An acidic protein surface is awkward to cover: every carboxylate that a binder buries loses water and needs a hydrogen bond or a positive charge in return. This site on an archaeal methylated-DNA--[protein]-cysteine S-methyltransferase, a DNA repair enzyme, posed that problem with a cluster of aspartates and glutamates, accompanied by loops bearing prolines and other nonpolar residues.

Target sequence: MNKYPGDNCNTMMDKSEVKTEEDIRRFLADRTEFEKDVYLATYRIPEGKVSTYGRIAKKIGRPNAYRAVGNTLHKNPLHPVVPCHRVVKNDGSFGGDEKRAAERRKQVEDEDVPISNGKVQLCDDILWPSDE

Starting antibody Fv: VH: QLQLQESGPGLVKPSETLTLTCTVSGGSVSSSDYKWVWIRQPPGKGLEWIGHIYLLVPTNYNPSLKSRVTVSVDTSKNQFSLKLNSVAATDTALYYCARREYISSDSYRVIWGQGTLVTVSS VL: QSALTQPASVSGSPGQSITISCTGTSSNIGWLNVVSWYQQHPGKAPELMIYKANKRPSGVSDRFSGSKSGNTASLTISGLQAEDEADYYCSSRDAKVGYVFGGGTKLTVL

The two are predicted to dock like this:
Amino acid sequence: MNKYPGDNCNTMMDKSEVKTEEDIRRFLADRTEFEKDVYLATYRIPEGKVSTYGRIAKKIGRPNAYRAVGNTLHKNPLHPVVPCHRVVKNDGSFGGDEKRAAERRKQVEDEDVPISNGKVQLCDDILWPSDE
Amino acid sequence: QLQLQESGPGLVKPSETLTLTCTVSGGSVSSSDYKWVWIRQPPGKGLEWIGHIYLLVPTNYNPSLKSRVTVSVDTSKNQFSLKLNSVAATDTALYYCARREYISSDSYRVIWGQGTLVTVSS
Amino acid sequence: QSALTQPASVSGSPGQSITISCTGTSSNIGWLNVVSWYQQHPGKAPELMIYKANKRPSGVSDRFSGSKSGNTASLTISGLQAEDEADYYCSSRDAKVGYVFGGGTKLTVL
Repeated sequence: MNKYPGDNCNTMMDKSEVKTEEDIRRFLADRTEFEKDVYLATYRIPEGKVSTYGRIAKKIGRPNAYRAVGNTLHKNPLHPVVPCHRVVKNDGSFGGDEKRAAERRKQVEDEDVPISNGKVQLCDDILWPSDE
Repeated sequence: QLQLQESGPGLVKPSETLTLTCTVSGGSVSSSDYKWVWIRQPPGKGLEWIGHIYLLVPTNYNPSLKSRVTVSVDTSKNQFSLKLNSVAATDTALYYCARREYISSDSYRVIWGQGTLVTVSS
Repeated sequence: QSALTQPASVSGSPGQSITISCTGTSSNIGWLNVVSWYQQHPGKAPELMIYKANKRPSGVSDRFSGSKSGNTASLTISGLQAEDEADYYCSSRDAKVGYVFGGGTKLTVL
């Protein structure tokens, strides 16, 4: 269980109290609008689906910002309410060092997402948002 | 060894709230490796998924129950719970808690409680 | 009624093979390979027999096998034995509603 220490000027909220989109906005009140947009888009990824850094960037209206999306999710203070484990690279692989990548891969597989050779088998049926 | 035990009322009146608790022994409800599941079985009928907790987050509620159901975890008591509001006769069922686990790519395990019968009657 | 359709009953004699069908839609059985089969003896909790459409948990006899094609999954029990007499349920992940179950099939061993 992860308690995120954070006593900022406008929010006195324990991580364990964060459950809804409104709670996330309050908990993250002092973060940039870009960071909040990334975390909220990630929050909306349903269990059993995945997204990519590029899809999140596109979803929030910043299609070229996929590296910044990655950096923001690396600092995610609200896992698993904000399910950053559901965001993968374009080839279905998990970023970061091998230990963290293995943890996220296990979590995604536990959500019944198809994984082969360490990579999510990306298809339109499991990608979020649905492609157009 | 892991054991799951459901507890709660055997009889509930219509329009009231049903609360069931699953007590976990021989394991930890706070483990990130498992899904903690509620399933029910009306008398003489098939199984119905209610919802589950994964990574301590309640999710995947059955849409037919979603407006009335809450699943929660109490890590200090090593328990997870089901709350079903505004019960009716159609909520009469045998209620199971369960734990789901991937052990490896070739191994997948589900451990069930023994079930508890809940009757909704005036 | 049930999101997945199973025959209400099937029967077979000891030593025979039987197959139980489970038909859904492209949003569940036809979507991914996340299909499970459960065996339930009277008065007992269900037991997982098949997961991911065709895999057996440790300790489950190789007389049990699963497959799927299109929107239909199948459980096959070979070398039928008296203890196989039970209710059998299929379940599937669904793209919209989490997990769904079939109505169950009563297997009788004659």

All structures and binding effects here, however plausible, were computed rather than measured. Binder residues are marked HC or LC for the heavy or light chain, numbered sequentially along each, and unmarked residues belong to the target. Each variant was compared with its parent, the best design up to that point.

## HC position 55

Replacing HC Leu55 with Val was computed to be strongly unfavorable. In the parent, this CDR-H2 leucine lay against Pro80 and Gln107, whereas the variant could not be placed reliably on the target. Valine is shorter and branches nearer the backbone, so it probably could not reproduce that fit. The leucine stayed.

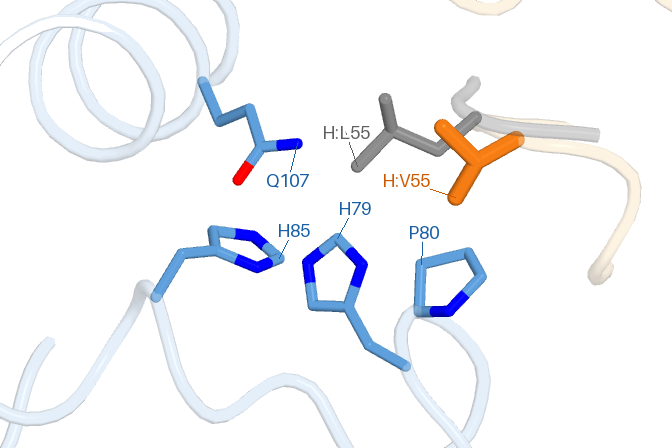
HC Leu55 to Val near Pro80 and Gln107, with the old side chain gray, the new one orange and target residues blue. Dashes in these pictures mark polar contacts in a single prediction; a bond that most other predictions lack is treated as absent in the text.

## HC position 100

The HC Arg100 to His variant was predicted to bind worse and was dropped. The arginine, in CDR-H3, had formed a salt bridge with Asp112, and without it the binding geometry became uncertain. Histidine is shorter and mostly neutral, which likely made it a poor partner for that carboxylate.

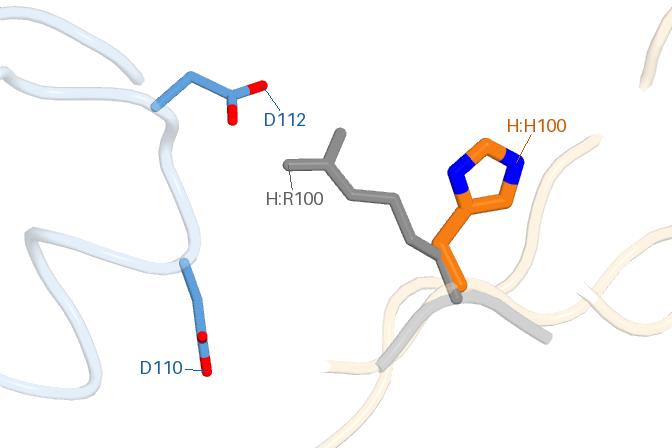
HC Arg100 to His, shown with Asp110 and Asp112.

## HC position 60

With HC Asn60 to Asp, the modelled interface deteriorated sharply. The CDR-H2 asparagine had hydrogen-bonded to Glu47, and the variant gave no dependable complex. Aspartate has almost the same shape, so the likely cause was the exchange of a hydrogen-bond donor for a negative charge beside a target acid. The parent was kept.

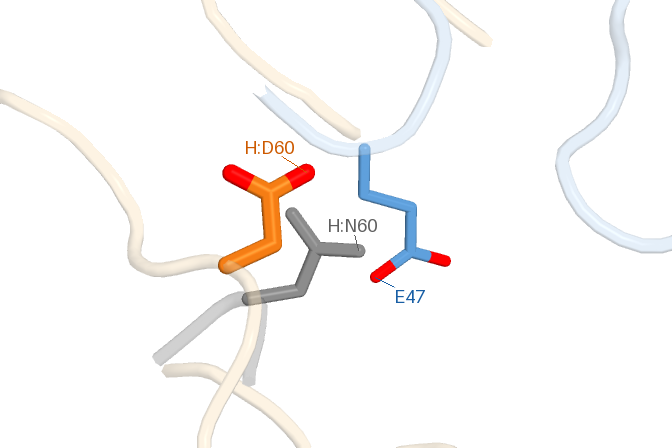
HC Asn60 to Asp beside Glu47.

## HC positions 33 and 52

Combining HC Asp33 to Arg with HC His52 to Asn was expected to hurt binding. HC Asp33, in CDR-H1, had only grazed Lys106 and Asp110, while HC His52, in CDR-H2, had hydrogen-bonded to Glu47. Disturbing that bond may have mattered, but the variant's placement was unreliable and the two effects could not be separated. Neither replacement was retained.

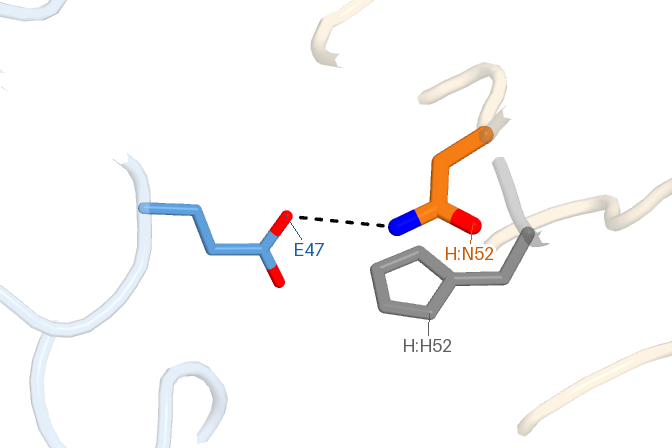
HC His52 to Asn, shown with Glu47.

## HC positions 55 and 57

A variant carrying HC Leu55 to Ile and HC Val57 to Pro was less likely to bind, by the model, and was set aside. The parent's leucine had rested on Pro80 and Gln107, and its valine on Pro80 and Val81. No trustworthy arrangement emerged for the new pair. Isoleucine's different branching or proline's constraint on the backbone could each have spoiled the fit of CDR-H2.

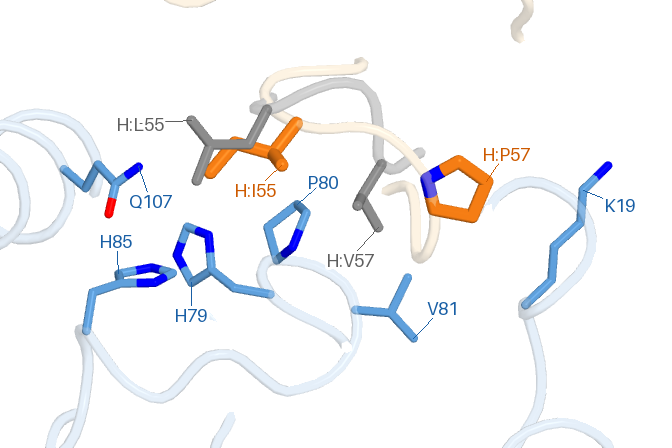
HC Leu55 to Ile and HC Val57 to Pro near Pro80, Val81 and Gln107.

## HC positions 33 and 102

Together, HC Asp33 to Lys and HC Tyr102 to Lys were computed to be unfavorable. The CDR-H3 tyrosine had covered Glu109 and Asp110; its replacement kept only Glu109, now with a salt bridge. HC Lys33 merely brushed Asp110, and HC Tyr108 gained a hydrogen bond to Asp112. These contacts did not readily explain the decline, but adding positive charge against an acidic surface was evidently not enough. The parent stood.

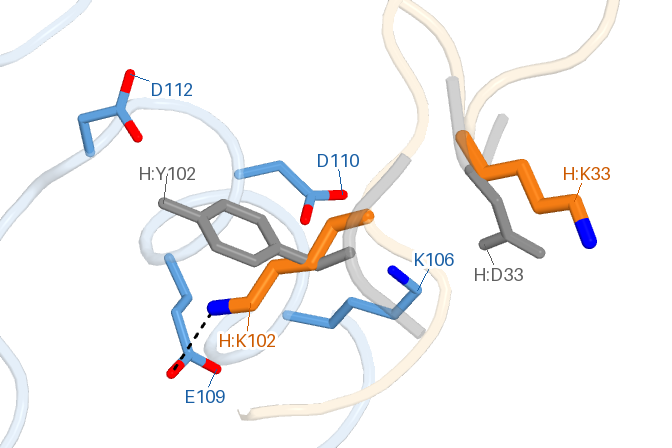
HC Tyr102 to Lys and HC Asp33 to Lys, with Lys106, Glu109, Asp110 and Asp112.

## LC position 95

LC Ala95 to Pro left predicted binding about the same. This CDR-L3 alanine had no persistent contact, and proline reached Asp125. Elsewhere, HC Tyr54 gained a hydrogen bond to Glu111 while HC Tyr102 lost contact with Glu109. The gains and the loss may have cancelled, and the replacement was not carried forward.

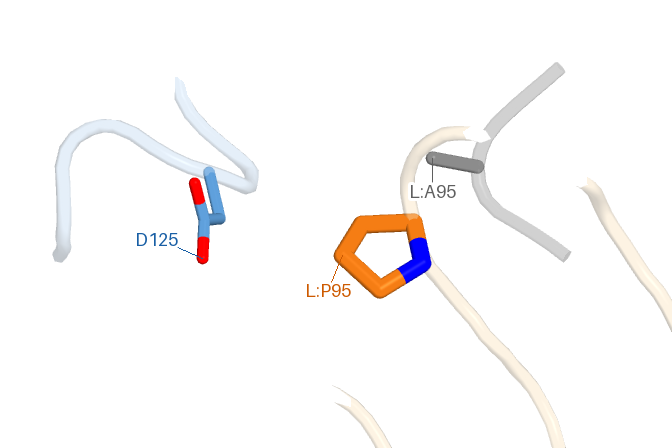
LC Ala95 to Pro beside Asp125.

## HC position 55

Changing HC Leu55 to Tyr gave a variant predicted to bind worse. Leucine's fit against Pro80 and Gln107 gave way to a poorly defined complex. Since the smaller valine had also fared badly, the position seemed to call for leucine's particular shape, and leucine was retained.

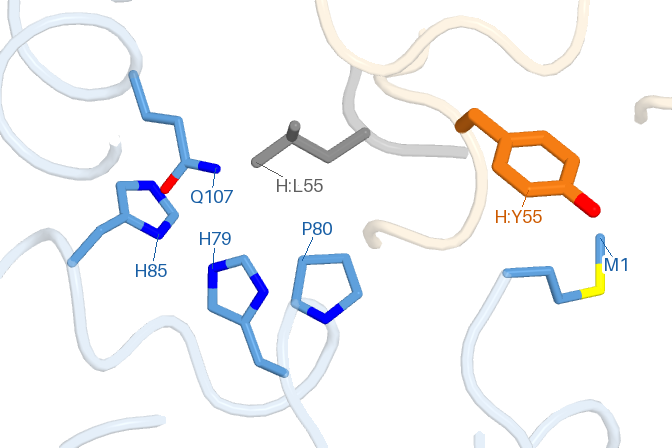
HC Leu55 to Tyr, with the variant laid onto the parent's pose near His79, Pro80, His85 and Gln107.

## HC position 55 and LC position 31

The modelled interface deteriorated when HC Leu55 to Ser was paired with LC Trp31 to Tyr. Serine scarcely reached Pro80 and no longer met Gln107, while the CDR-L1 tyrosine lay on Cys123, where tryptophan had touched Asp125. LC Arg93 and LC Ala95 picked up contacts with Asp112 and Asp125, respectively. However, HC Tyr54 lost its hydrogen bond to the Gln107 backbone and its packing against Asp110, and HC Tyr102 left Glu109. A looser heavy-chain fit was a plausible cause, though neither replacement could be blamed alone. Both were dropped.

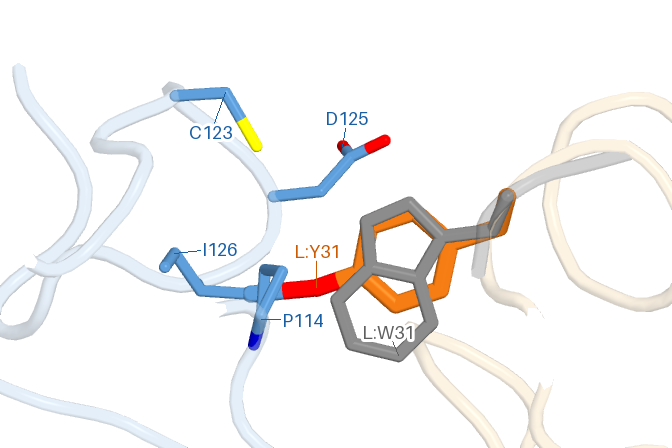
LC Trp31 to Tyr near Cys123 and Asp125, with the parent laid onto the variant's pose.

## LC position 99

LC Tyr99 to Gly was expected to hurt binding greatly and was not kept. The CDR-L3 tyrosine had hydrogen-bonded to Asp112, and the variant had no convincing position on the target. Glycine cannot supply that side-chain bond, and removing the ring may also have deprived nearby loops of support.

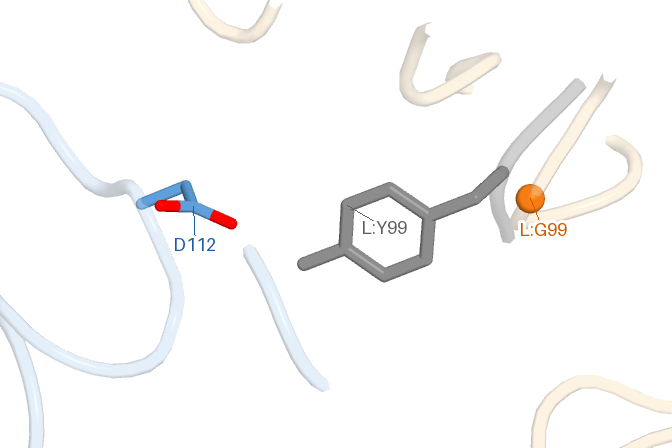
LC Tyr99 to Gly, shown with Asp112.

## LC position 30

The LC Gly30 to Leu variant was predicted to bind better and became the parent. Glycine had made no lasting contact, whereas leucine extended from CDR-L1 onto Cys123 and Ile126, probably burying nonpolar surface that had gone unused. Other contacts shifted too: HC Tyr54 met Glu47, LC Trp31 hydrogen-bonded to the Asp112 backbone, and LC Leu32 left Pro114. LC Arg93 traded its bond to the Glu111 backbone for packing against Asp112.

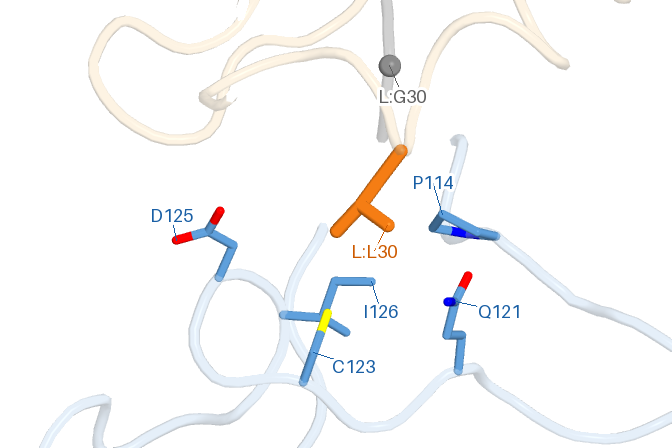
LC Gly30 to Leu near Cys123 and Ile126, with the previous binder laid onto the new pose.

## HC position 104

HC Ser104 to Arg made binding less likely, by the model. The CDR-H3 serine had only skimmed Lys106 and Glu109. Arginine packed against both and against Asp110, with which it formed a salt bridge, while LC Arg93 lost contact with Asp112. The bridge perhaps failed to repay the cost of confining a long, charged side chain beside the positive Lys106. Serine stayed.

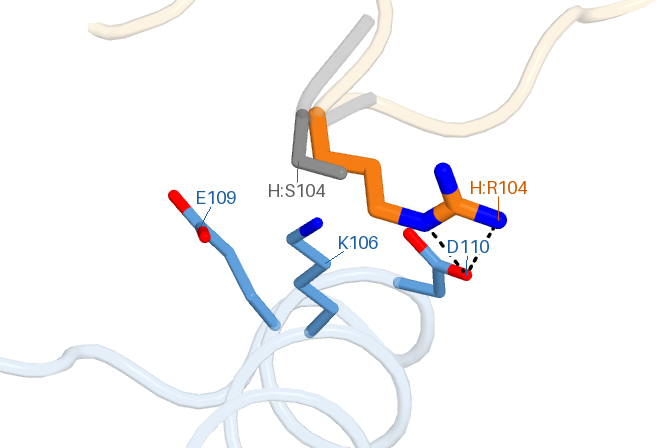
HC Ser104 to Arg, with Lys106, Glu109 and Asp110.

## HC position 102

Replacing HC Tyr102 with Ser was computed to be favorable, and the change was carried forward. In this parent the ring had leaned on Lys106 and Asp110. Serine instead hydrogen-bonded to Asp110, and HC Asn60 gained packing against Glu47. A hydroxyl close to the backbone probably suited the carboxylate better than a bulky ring did. The longer lysine, tried earlier in a pair, had made no such bond to Asp110.

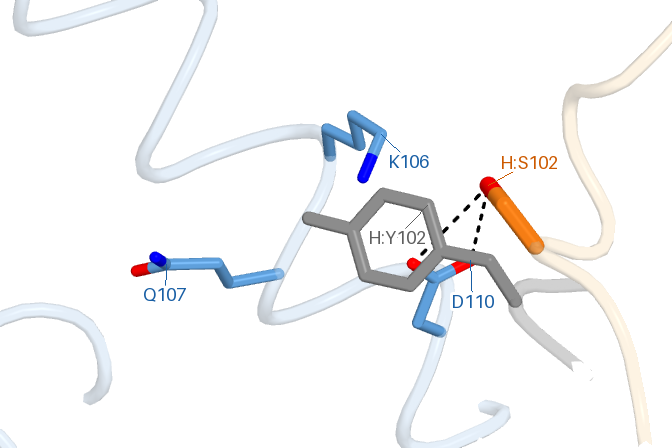
HC Tyr102 to Ser near Lys106, Gln107 and Asp110.

## HC position 54

HC Tyr54 to Arg was computed to be roughly neutral. Both CDR-H2 side chains hydrogen-bonded to the Gln107 backbone and lay against Glu111. Arginine added a salt bridge to Glu111 and contact with Glu47, but gave up packing against Asp110. That loss, with the cost of dehydrating a charge, may have offset the gain. Tyrosine remained.

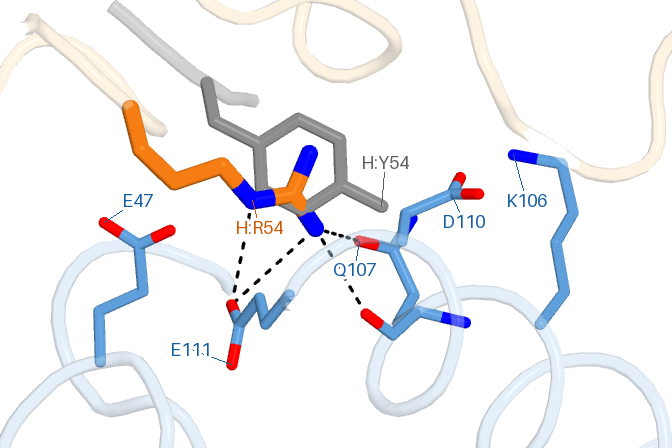
HC Tyr54 to Arg among Glu47, Gln107, Asp110 and Glu111.

## LC position 97

With LC Val97 to Leu, the modelled interface was essentially unchanged. Neither side chain at this CDR-L3 position engaged the target consistently, so the extra carbon presumably had nothing to contribute. The parent was kept.

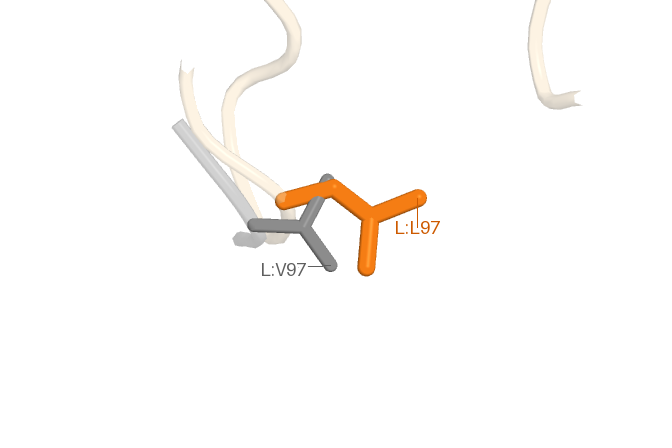
LC Val97 to Leu, with no target residue close enough to be drawn.

## HC position 58 and LC position 33

The modelled interface improved with HC Pro58 to His and LC Asn33 to Leu, and both were retained. Neither original residue had held a stable contact. In CDR-H2, histidine hydrogen-bonded to the Pro80 backbone and settled against Val81 and Pro83, while in CDR-L1, leucine covered Pro114. Their neighbours joined in, HC Val57 on Val81 and LC Val34 on Pro114, although HC Tyr54 lost its bond to the Gln107 backbone and HC Asn60 its packing against Glu47. Fuller coverage of the nonpolar loops likely helped, but each replacement's share was unknown.

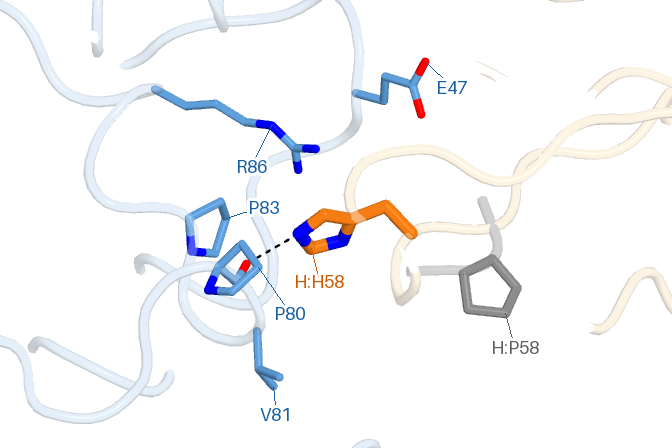
HC Pro58 to His near Pro80, Val81 and Pro83.

## The best design and what the site favors

The best design combined LC Gly30 to Leu, LC Asn33 to Leu, HC Pro58 to His and HC Tyr102 to Ser. It was predicted to bind far better than the start, with a confidently modelled interface.

Final sequence: VH: QLQLQESGPGLVKPSETLTLTCTVSGGSVSSSDYKWVWIRQPPGKGLEWIGHIYLLVHTNYNPSLKSRVTVSVDTSKNQFSLKLNSVAATDTALYYCARRESISSDSYRVIWGQGTLVTVSS VL: QSALTQPASVSGSPGQSITISCTGTSSNILWLLVVSWYQQHPGKAPELMIYKANKRPSGVSDRFSGSKSGNTASLTISGLQAEDEADYYCSSRDAKVGYVFGGGTKLTVL

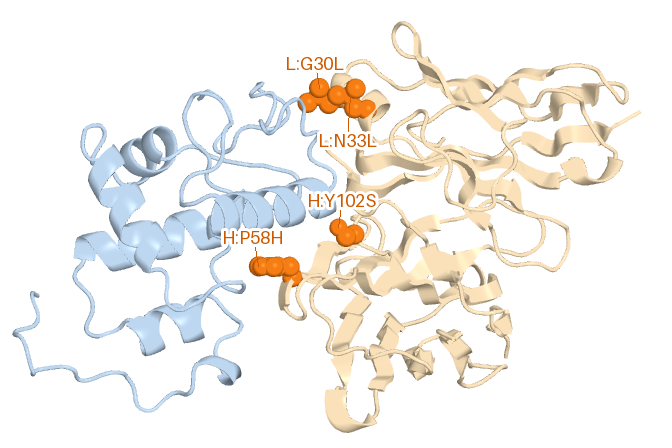
The whole final complex, with the target pale blue, the binder pale orange and side chains that differ from the start as orange spheres.

At the acidic cluster, the predictions favored well-placed positive charges and hydrogen-bond donors. In the final model, HC Lys35 bridged Glu47 and Asp112, HC Arg100 paired with Asp112, and LC Lys52 with Glu109. HC His52 and LC Arg93 hydrogen-bonded to Glu47, the latter to its backbone, while HC Tyr54 and the small HC Ser102 bonded to Asp110. HC Asp33 supplied the opposite charge for Lys106, despite lying near Glu103.

On the nonpolar loops, the predictions favored closely fitting side chains: leucine at HC 55 and valine at HC 57 around Pro80, leucine at LC 30 on Cys123, and, tested only together, histidine at HC 58 by Val81 and Pro83 with leucine at LC 33 on Pro114. They argued against an acid at HC 60, reshaping HC Leu55, exchanging HC Arg100 for histidine, or reducing LC Tyr99 to glycine. No variant that added lysine or arginine improved on its parent, so the predictions favored preserving the existing charge pairs, meeting Asp110 with a short donor, and covering the nonpolar surface nearby.